Reading a nanobody interface on shikimate kinase

A tyrosine sits near the end of the last helix of Trichococcus shikimate kinase, just before the chain runs out into a loose tail. Its broad ring offers a binder something to lean on, and in this run a nanobody was placed against it and then mutated. All the structures and binding changes here were predicted by a computer model, and none was observed in an experiment.

The target: MGKNIILIGLPGAGKTTLGKLLSNITGFRFIDSDAFIEEKTGKSITDLFQIGEDYFRSIESDAYKEIADFEDTIVSTGGGVVKRSENIVVLKKSGIVYYIDRAVEDITHDIEVSHRPLLKDGLERIYALKAERESLYQEAADFVVKNDKPLEELAAEIIARHYGAGKEGPAHDNPQ

The starting nanobody: EVQLVESGGGLVQAGGSLRLSCVASGITLGNFLNAWYRQPPGNERDWVATIWNDIIVSADSVKGRFTVSRDNAKNTLYLQMNSLEPEDTATYYCWDYRRNIWGQGTLVTVSS

Predicted complex (target, then binder):
Amino acid sequence: MGKNIILIGLPGAGKTTLGKLLSNITGFRFIDSDAFIEEKTGKSITDLFQIGEDYFRSIESDAYKEIADFEDTIVSTGGGVVKRSENIVVLKKSGIVYYIDRAVEDITHDIEVSHRPLLKDGLERIYALKAERESLYQEAADFVVKNDKPLEELAAEIIARHYGAGKEGPAHDNPQ
Amino acid sequence: EVQLVESGGGLVQAGGSLRLSCVASGITLGNFLNAWYRQPPGNERDWVATIWNDIIVSADSVKGRFTVSRDNAKNTLYLQMNSLEPEDTATYYCWDYRRNIWGQGTLVTVSS
């Protein structure tokens, strides 16, 4: 079973864009977990949340169980993947977890520039998510990757860590 | 046959410098993704630095002290290590992404 690349982090951390670049470089399949859920259920994430957050989180957890059975896959997870520890346990069975740590200031700046921000609420919401989830992201991650550099540098770092992680290869540790 | 062969390791005092070489044969390094790793005694292998096209990225622990480079005319990957510290003591390996092959390693020992 090939190790999956699992990207976690705040909304706007760059997980999907980075995941697509990684897919092009590695040849791994790319899955956006929200898109996977929408295809599976036939409902939008918004519709599922309106039924209830716990309902959505249960569907999300079931999706991660399915995704964890894939091989050679890059997964851009939803920002709330860490809200249920079972998601991380399941994903780690077949993957390595990378926390894409982007400064909240950079995320909010992109929102302001791209969406004509009317709202300090957008800024406050992202800071609140960071405060709520930072320790969960740190605890879940096998590696923390700072998104403070060009996308290609992030991808190169992840590839290097992904293929260098582990004790495989007697050529690396055993006499030959 | 494709091979990567590291050289340039040795004993150096803290604060010193070394330049490691990794000569490739049977494959052209070109602008493809290559990296250096290190394995401290009794520990897991750690990523050090990567070069891909004109992109260079390094682990935080060596940033500003170690520099990876490549000379395509000599088909050789280099690691310039400056301001060496005892915790830099390790066997250093070069790696080629396309073939997923490793060199045999070269030992660097940094004495306090």
């Amino acid at each position: 079973m090939g190790k999956n690349i699992i990207l976690i982090g705040l909304p706007g951390a760059g997980k999907t864009t980075l995941g697509k670049l990684l897919s092009n470089i590695t040849g791994f399949r790319f899955i956006d977990s929200d898109a996977f859920i929408e295809e599976k259920t036939g409902k939008s994430i918004t519709d599922l949340f309106q039924i209830g957050e716990d309902y959505f989180r249960s569907i999300e957890s079931d999706a991660y169980k399915e995704i964890a059975d894939f091989e050679d896959t890059i997964v851009s997870t939803g920002g709330g993947v860490v809200k249920r520890s079972e998601n991380i346990v399941v994903l780690k069975k077949s993957g390595i977890v990378y926390y894409i740590d982007r400064a909240v200031e950079d995320i909010t700046h992109d929102i302001e520039v791209s969406h004509r921000p009317l709202l300090k609420d957008g800024l406050e919401r992202i800071y609140a998510l960071k405060a709520e989830r930072e320790s969960l992201y740190q605890e879940a991650a096998d590696f923390v990757v700072k998104n403070d550099k060009p996308l290609e540098e992030l991808a190169a770092e992840i590839i290097a860590r992904h293929y260098g992680a582990g004790k495989e290869g007697p050529a690396h540790d055993n006499p030959q | 046959e494709v091979q990567l062969v590291e050289s340039g390791g040795g004993l150096v005092q803290a604060g010193g410098s070394l330049r490691l070489s990794c000569v490739a044969s049977g494959i052209t390094l070109g602008n493809f993704l290559n990296a250096w790793y290190r394995q401290p005694p009794g520990n897991e292998r750690d990523w050090v630095a990567t070069i891909w096209n004109d992109i260079i990225v390094s682990a935080d622990s060596v940033k500003g002290r170690f520099t990876v480079s490549r000379d395509n005319a000599k088909n050789t990957l280099y690691l310039q290590m400056n301001s060496l510290e005892p915790e830099d003591t390790a066997t250093y390996y070069c790696w080629d992404y396309r073939r997923n092959i490793w060199g045999q390693g070269t030992l660097v020992t940094v004495s306090s």

Residues are numbered sequentially along each chain, with no antibody numbering scheme. The tyrosine is the target's Y163. Beside it lie I159, A160 and A156, with I25 and T26 on a neighboring helix, making a largely nonpolar patch bordered by the acidic E152, E153 and E157.

At the start, the binder's CDR3 residues W95 and Y97 met Y163, while L33 in CDR1 touched I159. From CDR2, W52, I55 and V57 covered the target's I25, E152, E153 and A156. The framework helped too: its W47 lay on the target's E157, A160 and R161, and its Y37 hydrogen-bonded to the backbone of A160. Every mutation below is in the binder, and each variant was built on, and compared with, the best design so far.

With L33R/I55L, predicted binding suffered badly. L33 had rested on the target's I159, and I55 against E152 and E153, but the variant could not be placed with confidence. Arginine brought a charge to a greasy spot and leucine changed the shape of a CDR2 contact, so either could have been responsible. The starting design stayed.

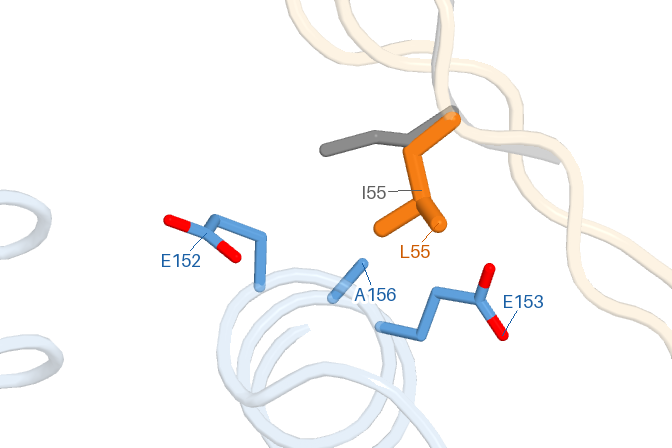
I55L near the target's E152, E153 and A156, with the variant overlaid on the earlier pose, the old side chain gray, the new one orange and target residues blue. These views use one predicted model apiece and draw its polar contacts as dashes; the text follows the consensus of the predictions, so the two can differ.

Following W95L, the modelled complex showed severely impaired binding, and the mutation was dropped. The CDR3 tryptophan had lain against the target's Y163, and with leucine no reliable pose emerged. A smaller, nonaromatic side chain probably could not replace the wide face that tryptophan offered the tyrosine.

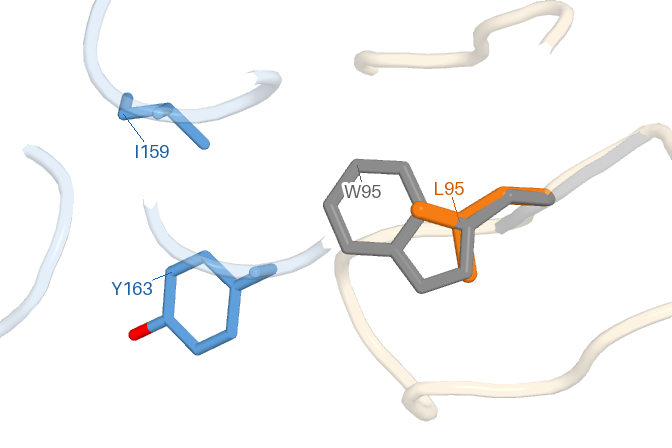
W95L beside the target's I159 and Y163, with the variant superimposed on the earlier pose.

The thing to know about I55V is that it strengthened the predicted interaction, making this the best design so far. Valine touched the target's E152 and E153 just as isoleucine had, so the contacts do not explain the gain. Glutamate has a nonpolar stem beneath its charged tip, and the shorter side chain may have sat on those stems more comfortably.

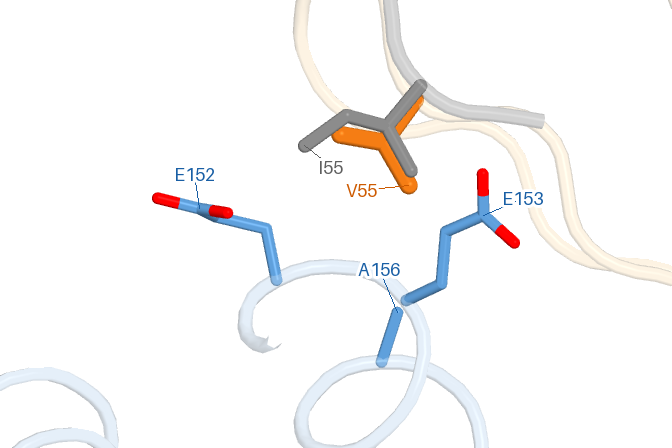
I55V with the target's E152, E153 and A156.

Variant N53S/Y97F brought a gain in computed affinity, and both mutations were carried forward. Position 53 in CDR2 had no lasting contact with the target before or after. At 97, tyrosine had touched the target's I159 and Y163, while phenylalanine kept both and also reached I25 and T26. Losing the hydroxyl plausibly let the ring settle between the helices, though a contribution from N53S cannot be excluded.

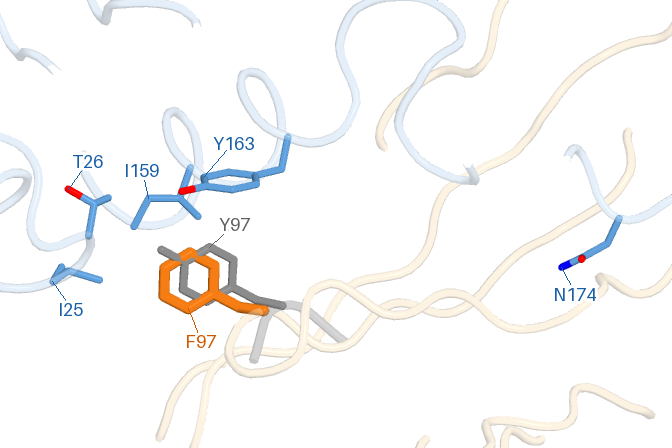
Y97F among the target's I25, T26, I159, Y163 and N174.

As for F97R, predicted binding fell sharply, and phenylalanine stayed. The ring's contacts with the target's I25, T26, I159 and Y163 gave way to an uncertain pose. Burying a charge is costly, and none of those residues could have offered arginine an opposite one.

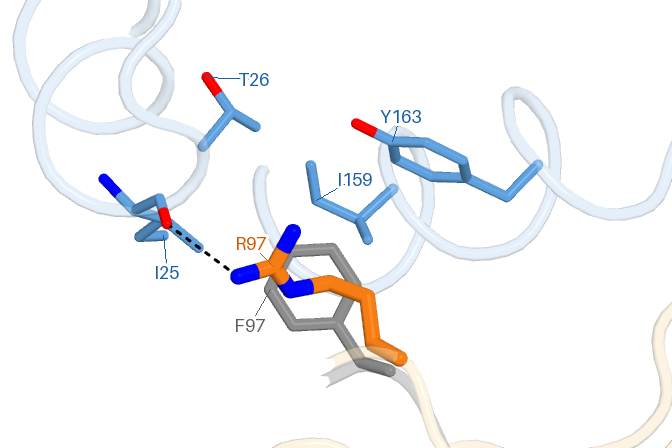
F97R with the target's I25, T26, I159 and Y163.

After W52R/F97S, the complex showed much weaker modelled binding, and the pair was discarded. The nanobody took a different pose. Where W52 had covered the target's I25 and E152, arginine hydrogen-bonded to the backbone of T26 and lay against F28 and Y163. Serine at 97 only grazed I159, A160 and Y163. The new hydrogen bond apparently did not make up for removing both aromatic side chains.

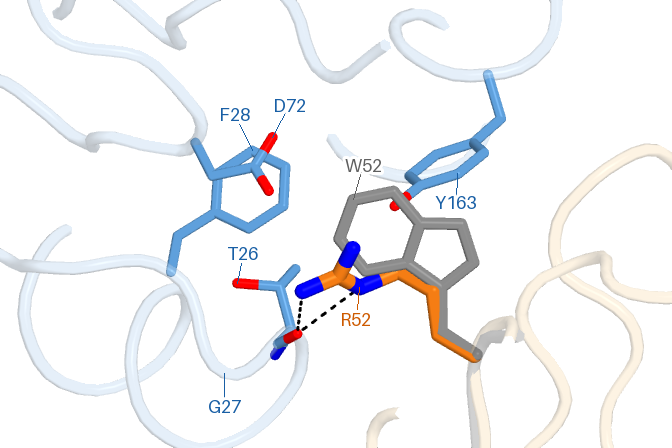
W52R near the target's T26, G27, F28, D72 and Y163, with the old binder overlaid on the new pose.

F97L left the predicted interaction about where it was. Leucine still touched the target's I25, T26 and Y163, but not I159. Elsewhere, the binder's Y37 lost its hydrogen bond to A160 while its R45 gained one to the backbone of G164, and L33 moved from I159 to I25. A bulky hydrocarbon seemed able to stand in for the ring, but with no clear gain, F97 remained.

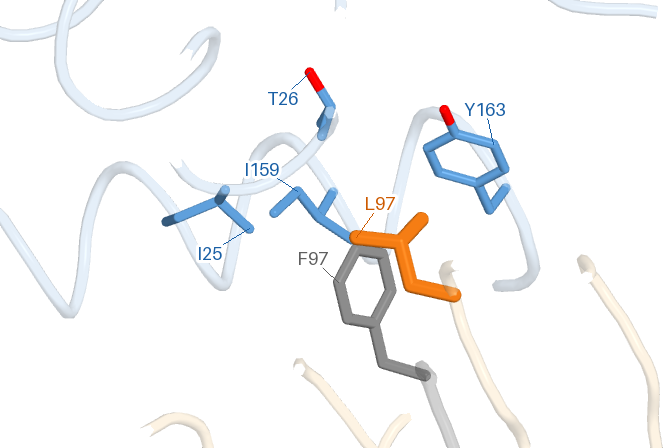
F97L against the target's I25, T26, I159 and Y163.

Variant W52K/W95D came with a large loss in computed affinity and went no further. W52 had covered the target's I25 and E152, and W95 had by now been touching I159 as well as Y163. With both replaced, the model found no convincing arrangement. Lysine might seem a natural partner for E152, but this variant traded two broad nonpolar surfaces for charges, and their separate costs are unknown.

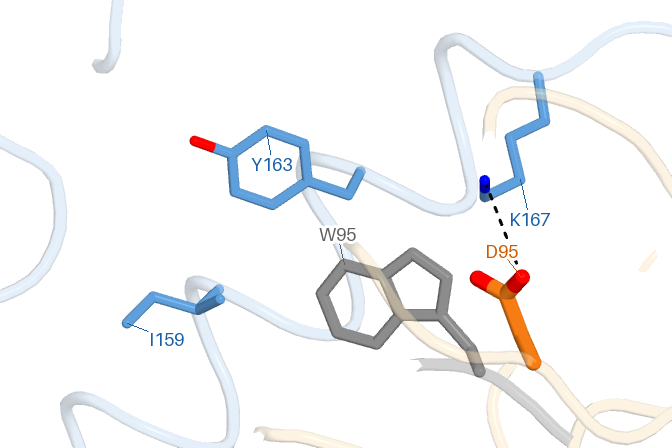
W95D with the target's I159, Y163 and K167.

For W52S/F97W, predicted binding was far poorer, and neither mutation was kept. Again there was no trustworthy pose. Serine would leave the target's I25 and E152 largely uncovered, while tryptophan might be too big for the space phenylalanine had filled beside I159 and Y163. The variant could not separate these explanations.

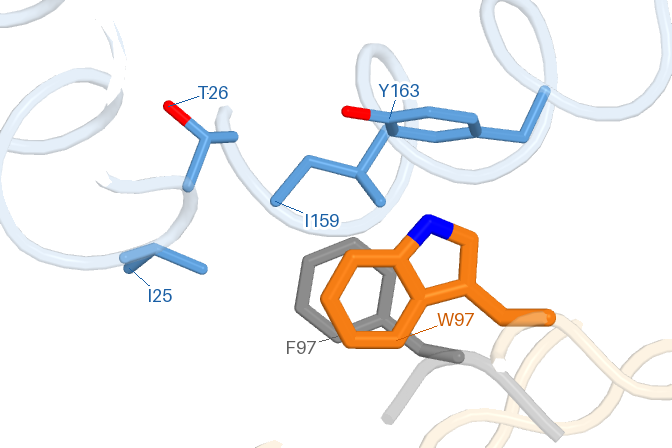
F97W beside the target's I25, T26, I159 and Y163.

Following W52M/F97M, modelled binding was impaired, so the aromatic residues stayed. M52 preserved the contacts with the target's I25 and E152, and M97 reached I25, T26 and I159 but missed Y163. The binder's W47 also came away from E157 and R161, and its V55 from E153. Methionine kept the nonpolar character, but flexible chains may have supported the pose less well than rings.

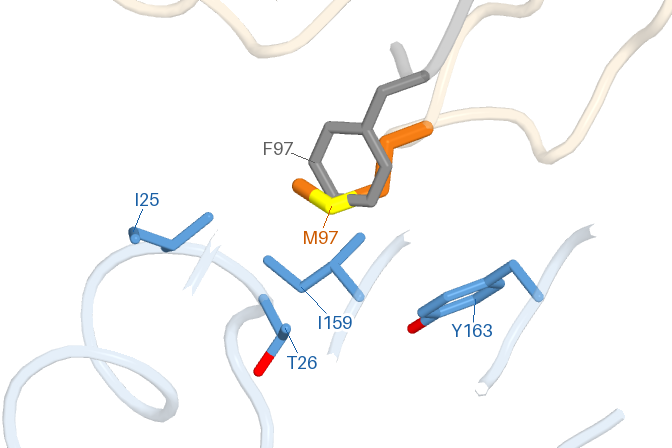
F97M with the target's I25, T26, I159 and Y163.

F97N greatly weakened the predicted interaction and was set aside. Asparagine merely brushed the target's I25, T26 and Y163. The binder's Q39 and R45 formed backbone-directed hydrogen bonds to K167 and G166 in the target's tail, while W47 left E157 and R161. Since leucine had been tolerated here, the likely trouble was putting a small polar amide where nonpolar bulk was needed.

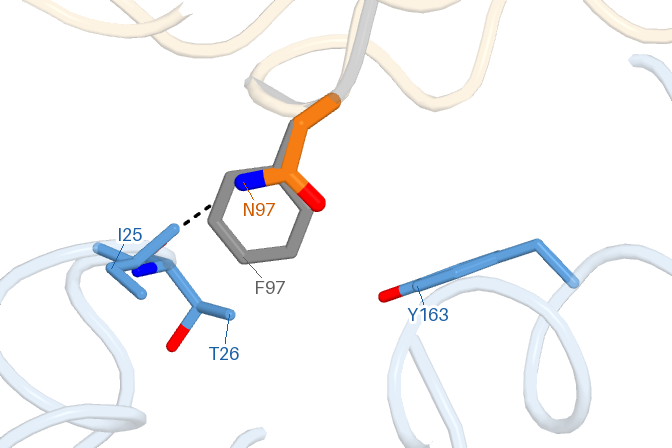
F97N near the target's I25, T26 and Y163, with the old binder superimposed on the new pose.

Variant I56V/N100Y showed a steep drop in computed affinity and was not retained. Position 56 in CDR2 only skimmed the target's E153 either way. In CDR3, N100 had hardly reached Y163, whereas tyrosine lay against both Y163 and P175. The contacts do not account for the loss, a reminder that a design can touch more of its target and still fare worse.

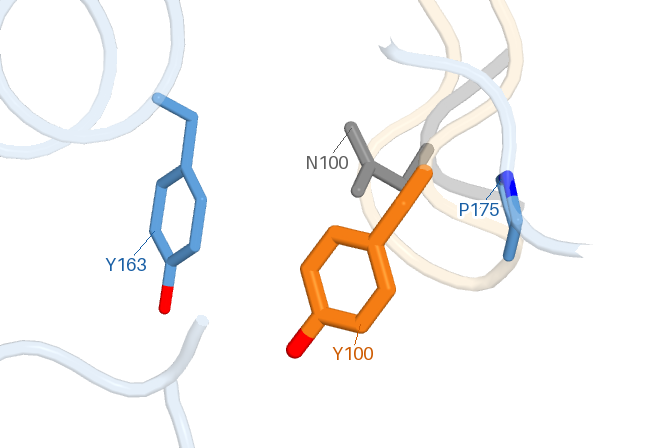
N100Y with the target's Y163 and P175.

On the matter of L33V, predicted binding suffered heavily, and leucine stayed. It had been resting on the target's A156 and I159, but valine touched I25 instead. The binder's K63 gained a salt bridge to E153, while W47 slid from E157 and R161 toward A156 and Y37 lost touch with G164. Valine was probably too short to span the original gap, letting the interface shift.

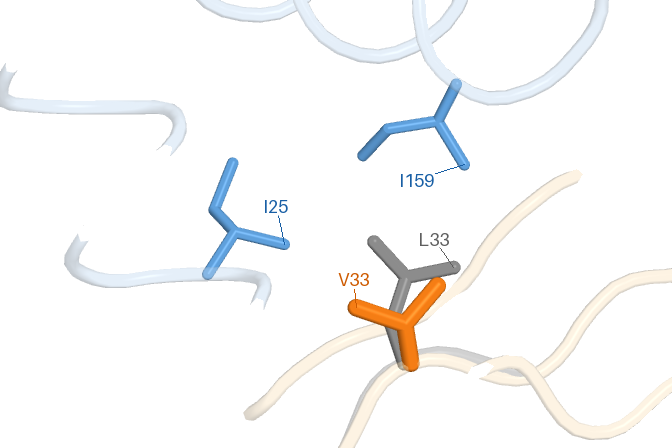
L33V near the target's I25 and I159, with the old binder overlaid on the new pose.

After V57F, the complex showed far weaker modelled binding, so the mutation was rejected. Valine had been sitting on the target's A156 and E157, while phenylalanine lay over E152, E153 and A156. The binder's V55 lost E152, and W47 lost E157 and R161. Hydrogen bonds to the tail appeared, as with F97N, but the large ring seems to have crowded its neighbors off the helix.

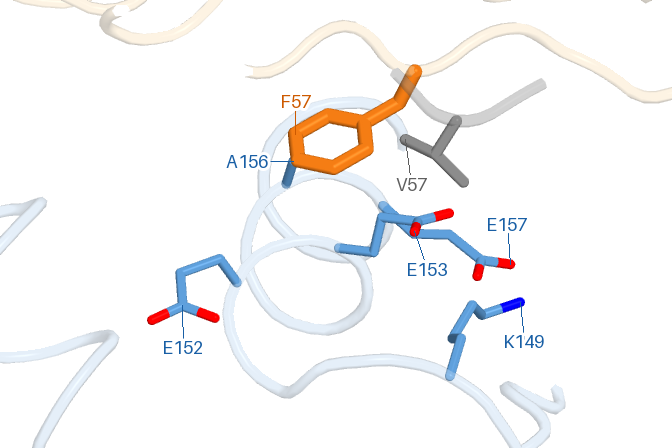
V57F among the target's K149, E152, E153, A156 and E157.

L33F/I56D weakened the predicted interaction and was left behind. Phenylalanine held on to the target's A156 and I159 and added I25, but the binder's V57 lost A156. Aspartate at 56, like isoleucine, made only glancing contact with E153. The ring may have been too bulky, or the new negative charge unwelcome near the glutamates, or both.

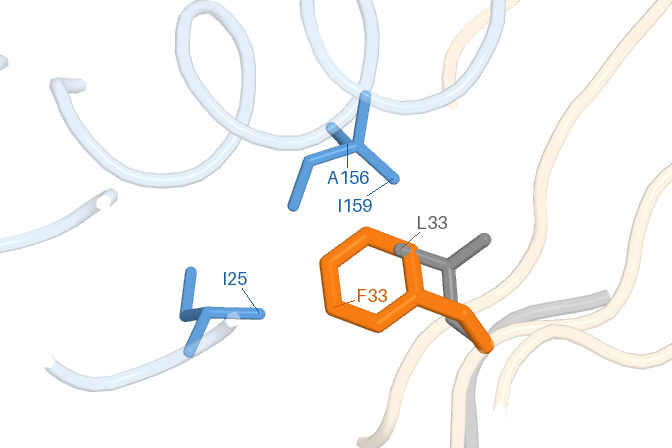
L33F with the target's I25, A156 and I159.

Variant L33M/N34H gave a gain in computed affinity, and both mutations were kept. Methionine touched the target's A156 and I159, as leucine had, and its CDR1 neighbor at 34 made no consistent target contact in either form. The contacts leave the gain unexplained. Methionine may have fitted the surface more closely, or histidine may have helped shape the loop.

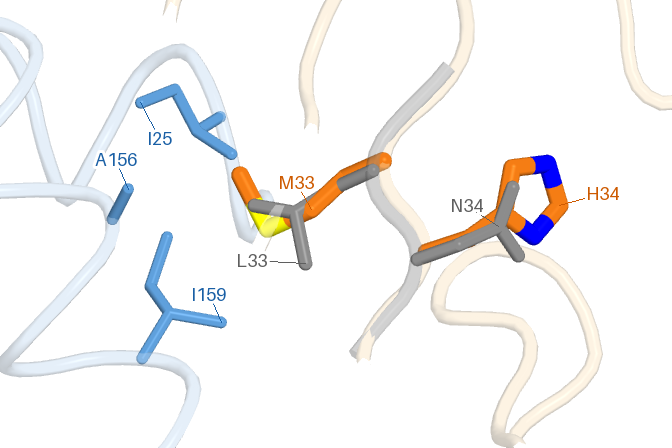
L33M/N34H with the target's I25, A156 and I159.

That variant was the best overall. It carried L33M/N34H/N53S/I55V/Y97F, had a confidently modelled interface, and was predicted to bind far better than the start.

The final nanobody: EVQLVESGGGLVQAGGSLRLSCVASGITLGNFMHAWYRQPPGNERDWVATIWSDVIVSADSVKGRFTVSRDNAKNTLYLQMNSLEPEDTATYYCWDFRRNIWGQGTLVTVSS

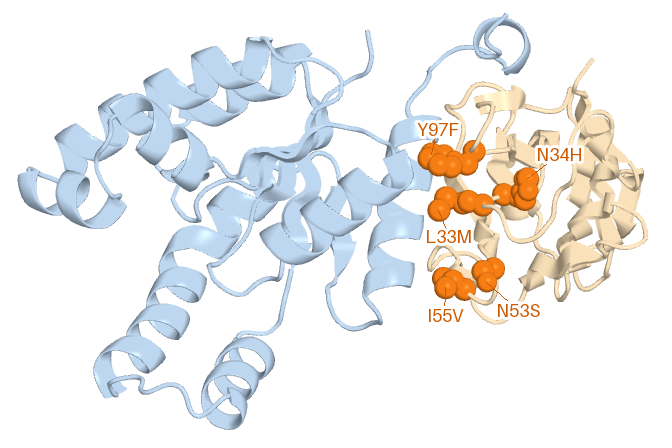
The whole final complex, with the target pale blue, the binder pale orange and the side chains that differ from the start as orange spheres.

What the predictions favor on this target is well-fitted nonpolar cover for the patch around I25, I159 and Y163. The binder's core contacts came from tryptophan at 95, against Y163, and phenylalanine at 97, between the helices, where leucine did about as well. Position 33 suited a fairly long nonpolar chain, methionine or leucine, over A156 and I159. Tryptophan at 52 appeared in all the best designs, though it was never changed alone. At 55 and 57, beside the target's glutamates, compact valines were preferred.

The framework supplied the rest, though it was never mutated. In the final model, the binder's Y37 held the backbone of A160, W47 covered E157, A160 and R161, R45 formed a salt bridge with D173, and W102 lay along the tail. The predictions argue against charged or small polar side chains in the nonpolar patch, against shrinking 33 or 95, and against a large ring at 57. They also discourage trading the grip on the helix for new polar contacts, which repeatedly appeared in variants expected to bind much more weakly.